Mutating a minibinder against a Pseudomonas protein

The target is the Centromere protein J C-terminal domain-containing protein from Pseudomonas, possibly a single domain of it.

Target sequence: MGVAKNPDGSISLSDGSLVNPGQTAVTRPDGIIQHVDGRVEHPDGRIVWPDDTVEYPDGRIVWADGTEQLADGSIKYPDGLAYDAQGNLQEL

Starting binder sequence: MSKLERKIRRRLKRLLRLIREVIRRNVEKLKRFYRRVSSNPNLSRKQKRRAIARAIERMIIRIIAQIASAIRFFLILVEADIAEDLQQ

In silico complex, binder last:
């Protein structure tokens, strides 16, 4: 149940996780990838940042306060204010 | 100096470089935000001060979170170094 350095330069950890040869990320057995800069990649394509920002595979971004930006750049705030991709205020 | 000590020293140097870069990038973002806010004619002096104070707080929280992640990764690598050393 030890830690083992593999011939290709990767490192096998005791929980089954694998550190890449460049030592910039660790991949867990469930497929989650934890990067040295703090971002976490999920198998479903989400990227979660250490400030709780979530990037979705369709290009949508959701911040911890609930602010949502769509792939086209339009933004919707948790208080109901919305802006289209050109930055124009949407009618409520 | 032992082989293990040399490896850990090299990893610590890499960690310190990463920490410096994390701080530099976040400070650059704050500088850009400061310029945008300070030049906004629609904001009062009080609103500018509040916006900048909140941005500083947000930056510090983000830096701490990124540094904590970098330290956790460093410890994973050191654990691997120790395990390798004990096999010899």
């Amino acid at each position: 149940m030890g830690v083992a350095k593999n011939p290709d330069g990767s490192i096998s950890l005791s929980d089954g996780s694998l550190v890449n040869p460049g030592q910039t990320a660790v991949t867990r057995p469930d497929g989650i990838i934890q990067h040295v800069d703090g971002r976490v990649e999920h198998p479903d394509g989400r990227i979660v940042w250490p400030d709780d920002t979530v990037e979705y595979p369709d290009g949508r971004i959701v911040w911890a306060d609930g602010t949502e930006q769509l792939a086209d750049g339009s933004i919707k705030y948790p208080d109901g204010l919305a802006y289209d991709a050109q930055g124009n205020l949407q009618e409520l | 100096m032992s082989k293990l000590e040399r490896k850990i020293r090299r990893r610590l140097k890499r960690l310190l470089r990463l920490i410096r870069e994390v701080i530099r990038r976040n400070v650059e973002k704050l500088k850009r935000f400061y310029r945008r806010v300070s030049s906004n004619p629609n904001l009062s002096r009080k609103q500018k001060r509040r916006a900048i104070a909140r941005a500083i707080e947000r930056m510090i929280i983000r830096i701490i979170a990124q540094i904590a992640s970098a330290i956790r990764f460093f410890l994973i690598l050191v654990e691997a170094d120790i395990a390798e050393d004990l096999q010899q």

Every structure and outcome here comes from computational prediction, not from laboratory measurement.

1. Q: With the starting binder as the reference, what does E84L do in the second helix, where the glutamate only grazes target K5? A: The mutation is predicted to be beneficial, and this candidate becomes the reference. L84 packs against target V3 and A4, and binder F73 gains contact with target H35. Leucine probably suits these small nonpolar residues better than a charged side chain does.

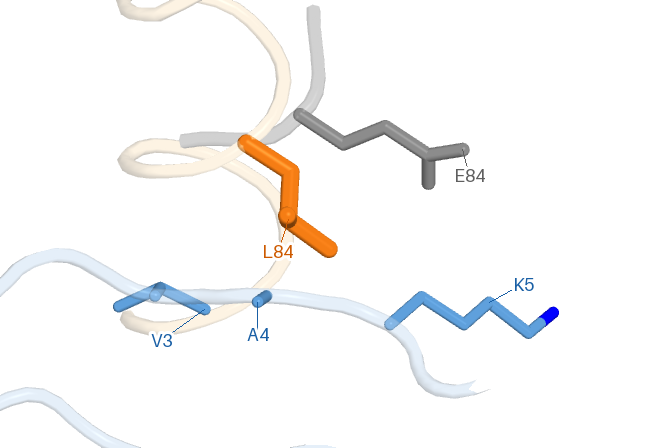
E84L beside target V3, A4 and K5, with the old side chain gray, the new one orange and target residues blue. Only one of the repeated predictions is pictured each time, with dashes for its possible hydrogen bonds; a bond that most other predictions lack is treated as absent in the text.

2. Q: Binder R11 hydrogen-bonds to target Q23, L18 rests on target V36, and S69 brushes target G38. How does R11Q+L18K+S69H fare? A: It is predicted to be deleterious, so the reference stays. Q11 and K18 keep the same partners, while H69 meets target G38 and P50 and hydrogen-bonds to the H35 backbone. The contacts do not explain the decline, though a charge against valine or crowding at 69 might.

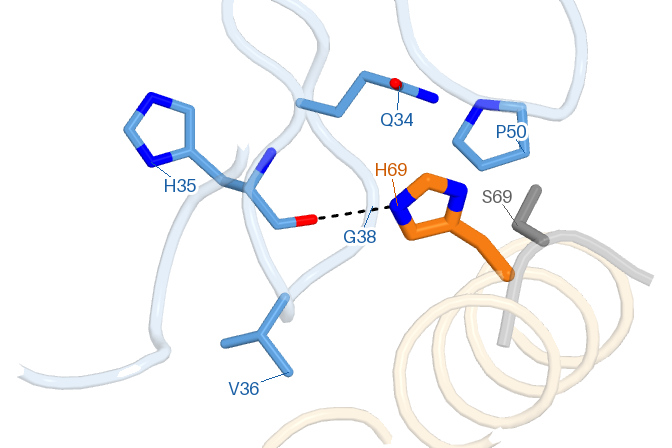
S69H near target H35, V36, G38 and P50.

3. Q: Binder L18 packs on target V36, R62 on D51, L84 on V3 and A4, and F73 on Q23 through V26, H35 and V36. What follows from L18V+R62N+F73M+L84H? A: The prediction is strongly deleterious, and the candidate is dropped. No reliable bound arrangement emerges. Losing the broad phenylalanine ring is a plausible cause, but the other mutations may share the blame.

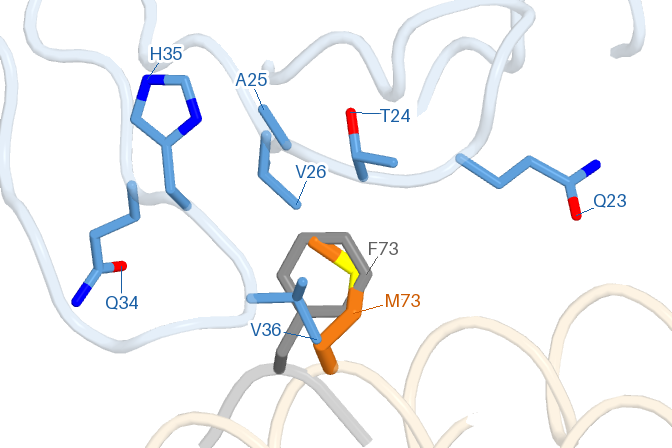
F73M with target Q23 through V26, H35 and V36.

4. Q: What about S69H+F73Y, which changes the serine near target G38 and adds a hydroxyl to the ring lying on target Q23 through V26, H35 and V36? A: This pair is predicted to be strongly deleterious and is discarded. The binder cannot be placed with confidence. Since candidate 2 still docks with H69, suspicion falls on the tyrosine, whose hydroxyl may lack room or a partner, or on the combination.

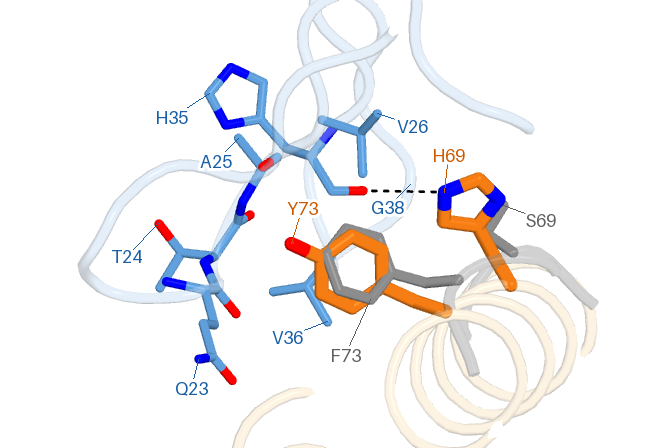
F73Y and S69H among target Q23 through V26, H35, V36 and G38.

5. Q: What happens with S69A alone, removing the hydroxyl that lies close to target G38? A: A beneficial effect is predicted, and the reference takes on A69. The alanine lightly touches target V36, G38 and P50, while far away binder N40 gains a hydrogen bond to the target G87 backbone. A small nonpolar group likely fits this close approach without burying an unpaired hydroxyl.

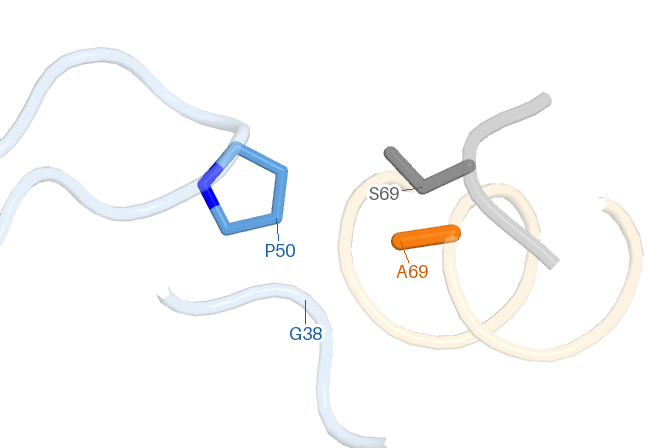
S69A next to target G38 and P50.

6. Q: Binder R50 forms a salt bridge with target D79, A69 grazes target V36, G38 and P50, A70 grazes V36, and L84 packs on V3 and A4. What does R50Y+A69L+A70G+L84M do? A: It is predicted to be strongly deleterious and is not kept. Binder Y50 hardly reaches target D79, and binder R54 trades D79 for D65. L69 presses on target G38 and P50, G70 stays near V36, and M84 makes only faint contact. Lost charge pairing, bulk at 69 and a helix-loosening glycine could all contribute.

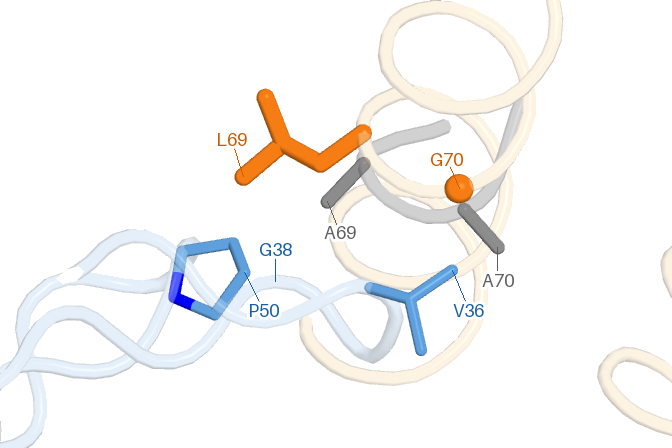
A69L and A70G facing target V36, G38 and P50.

7. Q: Binder N42, in the loop between the helices, hydrogen-bonds to target N88, and F73 covers the patch around target V26 and V36. How does N42L+F73A turn out? A: Strongly deleterious is the prediction, leaving the reference unchanged. A73 retains only target V36, L42 finds no stable partner, and binder N40, L43 and R54 lose contacts. The missing ring probably matters more, as every candidate replacing F73 fares badly, although none changes it alone.

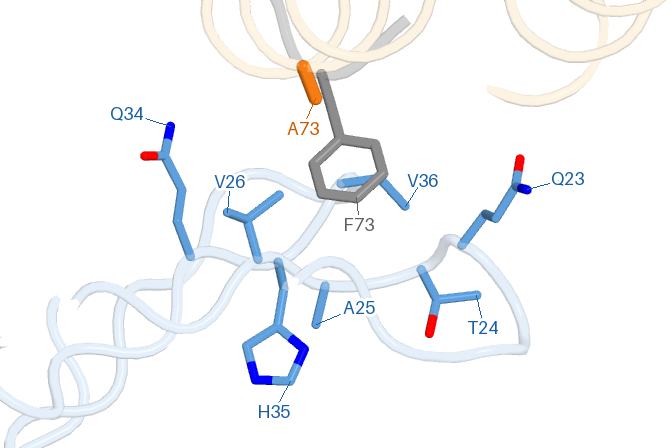
F73A opposite target Q23 through V26, H35 and V36.

8. Q: Binder L18 packs on target V36, R58 lies on W63 and pairs with D65, A69 skims V36, G38 and P50, and A70 skims V36. What comes of L18V+R58M+A69V+A70P? A: The set is predicted to be strongly deleterious and is abandoned. No dependable complex is modelled. Proline cannot donate a backbone hydrogen bond and may distort the second helix, while branched valine could crowd position 69.

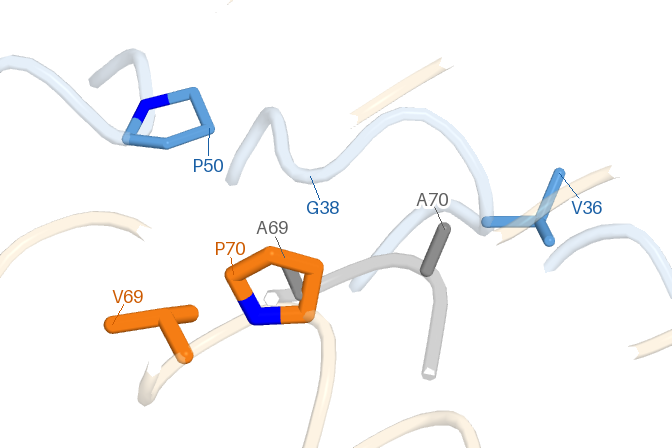
A69V and A70P beside target V36, G38 and P50.

9. Q: What is the effect of R25F+A65Q+A80S, given that binder R25 just reaches target D37, A65 packs on P50 and D51, and A80 brushes V3, I11 and L13? A: The effect is predicted to be deleterious, so the reference holds. Q65 adds a hydrogen bond to the target D51 backbone, but F25 has no lasting contact and binder F73 loses target H35. S80 brings a hydroxyl to the same nonpolar neighbours, which may help offset the new bond.

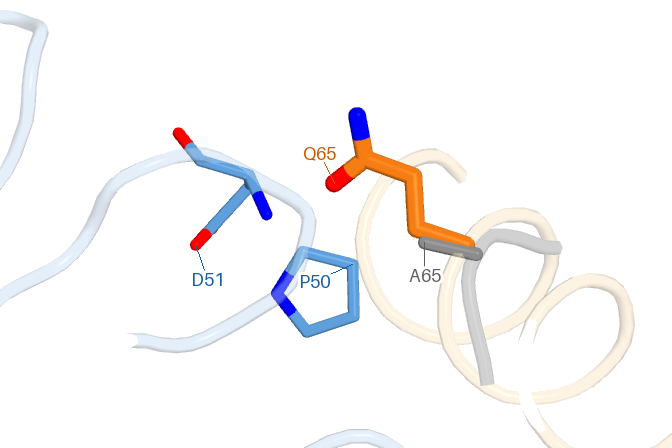
A65Q against target P50 and D51.

10. Q: Binder L86 has no consistent contact with the target. Does L86F change anything? A: It is predicted to be neutral and is not adopted. F86 also stays clear of the target, so the ring presumably has nothing to pack against.

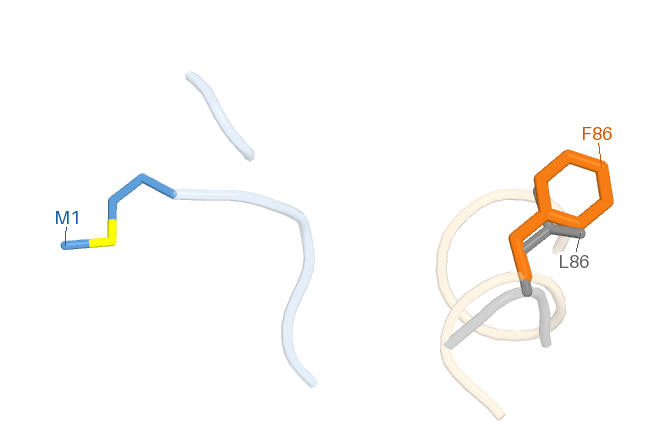
L86F shown with target M1.

11. Q: Binder A83 sits on target V3, and L84 on V3 and A4. How does A83T+L84I compare? A: The prediction is neutral, and the reference is retained. Both new residues pack on target V3, although A4 contact disappears, along with binder R50's salt bridge and L77's contact with target Q23. This end of the helix seems to tolerate some change of shape if nonpolar packing remains.

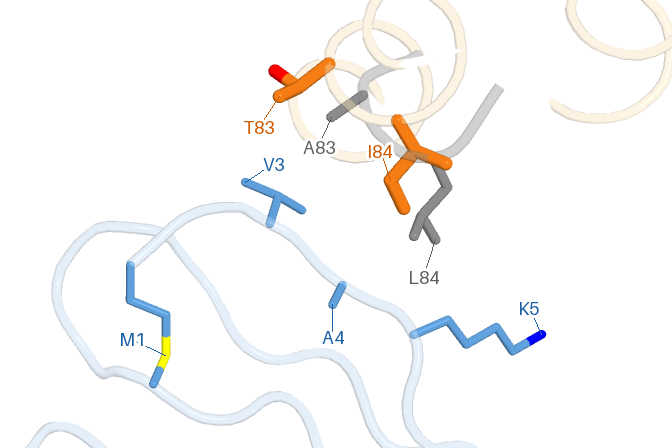
L84I and A83T near target M1, V3, A4 and K5.

12. Q: Binder R58 lies on target W63 and forms a salt bridge with D65, while R62 packs on D51. What does R58H+R62K bring? A: Together they are predicted to be beneficial, and both enter the reference. H58 keeps the packing on target W63 and hydrogen-bonds to D65, and K62 adds a salt bridge with D51. The shorter side chains may reach these aspartates with better geometry.

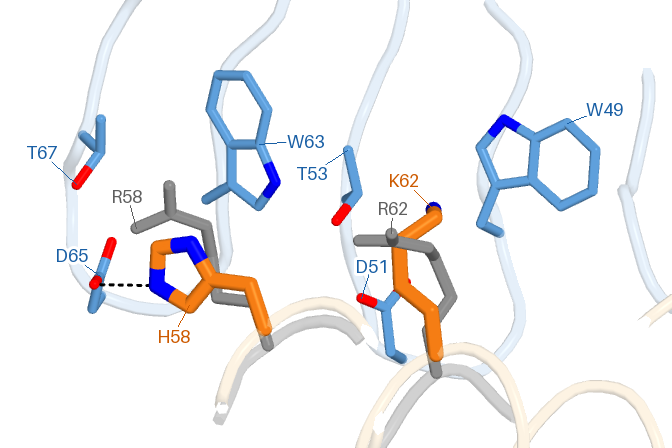
R58H and R62K with target W49, D51, W63 and D65.

13. Q: What if H58R restores the arginine while K62 stays, replacing the histidine that contacts target W63 and D65? A: The reversal is predicted to be deleterious, so H58 remains. R58 still packs on target W63 but no longer engages D65. Histidine therefore contributes in its own right alongside K62, perhaps because its compact ring serves both partners more consistently.

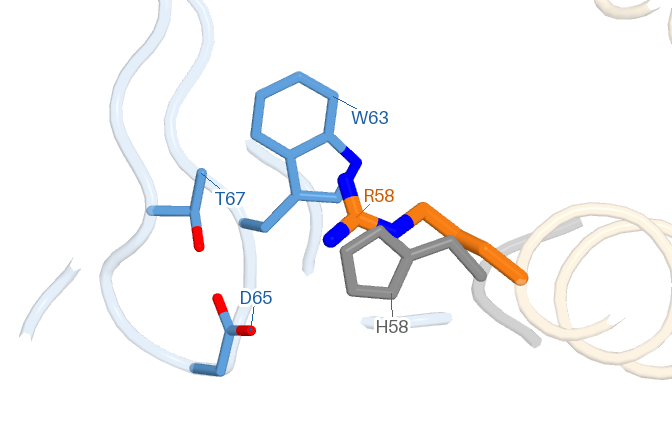
H58R by target W63, D65 and T67.

14. Q: Binder Q47 grazes target L89, A51 has no regular partner, and I76 grazes target L13. What results from Q47Y+A51F+I76R? A: The trio is predicted to be beneficial and joins the reference. Y47 packs on target L81 and L89, F51 on Y77, L81, Y83 and L89, and R76 hydrogen-bonds to Q34. Binder F33 and N40 also gain contacts. The rings likely cover a hydrophobic strand surface that the smaller residues left open, though no mutation is tested separately.

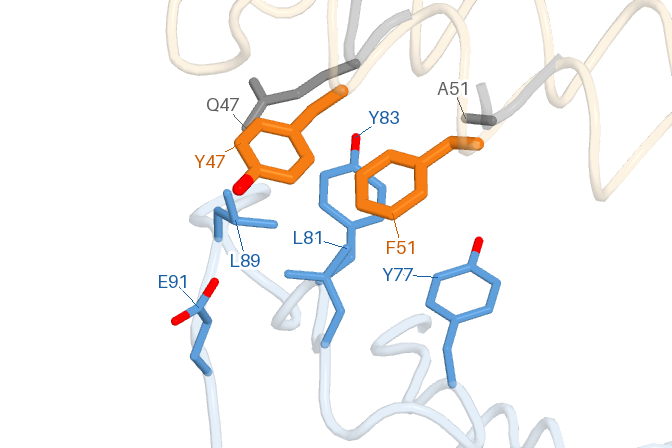
A51F and Q47Y over target Y77, L81, Y83 and L89.

15. Q: Binder L18 rests on target V36, Y47 on L81 and L89, and L84 on V3 and A4, while K62 pairs with D51. How does L18M+Y47L+K62H+L84Q do? A: A deleterious result is predicted, and none is carried forward. M18 keeps target V36, but L47 loses L81 and Q84 disengages. H62 touches target W49 and exchanges the D51 salt bridge for a hydrogen bond. Reduced nonpolar packing and weaker charge pairing are both plausible costs.

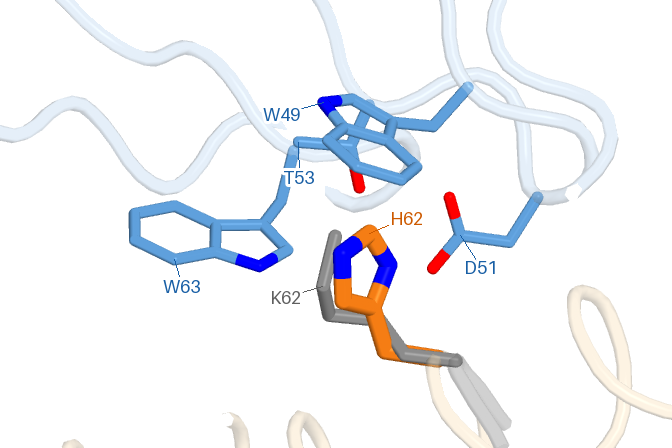
K62H near target W49, D51, T53 and W63.

16. Q: What does L84E do now, returning the original glutamate in place of the leucine on target V3 and A4? A: It is predicted to be deleterious, so leucine stays. E84 makes no sustained contact, and binder N42, F73 and L77 each lose an interaction, although R25 and R36 gain some packing. As in candidate 1, nonpolar contact here appears to help seat the helix.

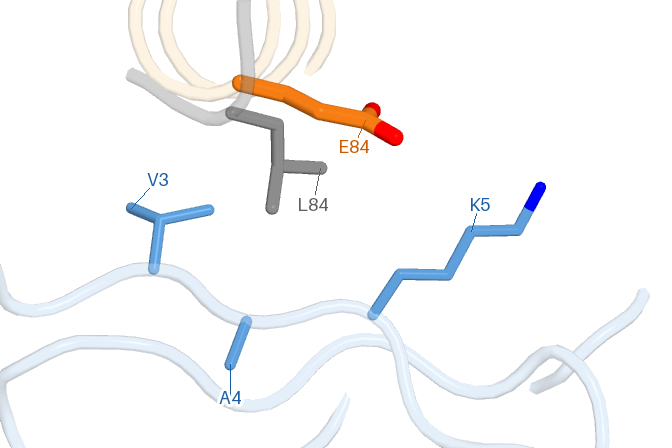
L84E beside target V3, A4 and K5.

17. Q: Binder V37 brushes target Y83, R54 packs on Y77 and pairs with D79, A70 skims V36, and L86 has no steady partner. What about V37I+R54I+A70S+L86A? A: The combination is predicted to be beneficial and becomes the reference. I37 packs on target Y83, I54 keeps Y77 without the salt bridge, and S70 hydrogen-bonds to the V36 backbone. A86 remains free, and binder N42 loses its bond to target N88. Closer hydrophobic packing and the serine's bond probably outweigh the losses, but their shares are unknown.

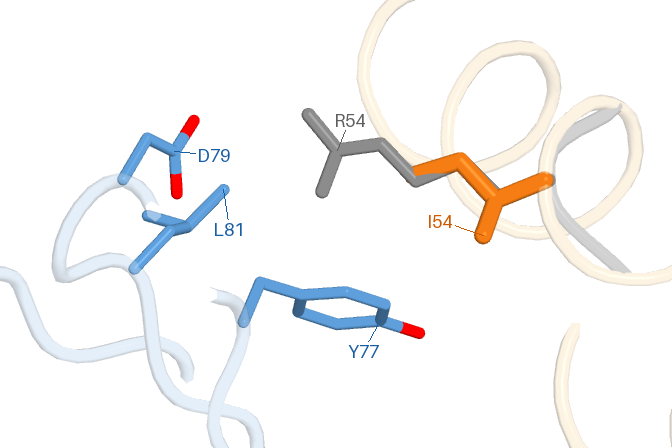
R54I with target Y77, D79 and L81.

Candidate 17 is the best design overall, predicted to be far better than the start and to form a confidently modelled interface. It carries V37I+Q47Y+A51F+R54I+R58H+R62K+S69A+A70S+I76R+E84L+L86A.

Final binder sequence: MSKLERKIRRRLKRLLRLIREVIRRNVEKLKRFYRRISSNPNLSRKYKRRFIAIAIEHMIIKIIAQIAASIRFFLRLVEADIALDAQQ

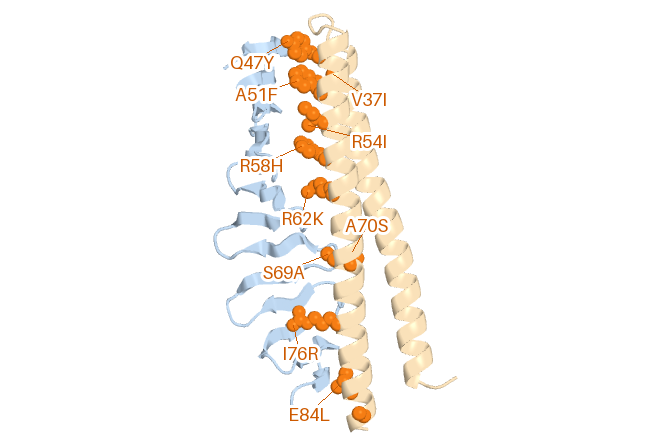
The final complex, with the target pale blue, the binder pale orange and side chains that differ from the start as orange spheres.

What does this target want from a binder? The predictions favor a long helix with nonpolar contacts spread along it. Binder F73 lies on target Q23 through V26, H35 and V36, and an aliphatic residue at 84, such as leucine, meets target V3. Aromatic Y47 and F51, with I37 and I54, cover target Y77, L81, Y83 and L89, although these arrive in groups. Small residues suit the close approach to target V36 and P50: alanine at 69, and alanine or serine at 70.

Among polar contacts, the predictions favor binder H58 against target W63 and D65, and the best design also pairs K62 with target D51, R50 with D79, and R76 with D15 and Q34. They disfavor glutamate at 84 and, judging from combined mutations, replacing F73, enlarging 69, or putting glycine or proline at 70. Extra bulk at 86, which does not engage the target, brings no predicted gain.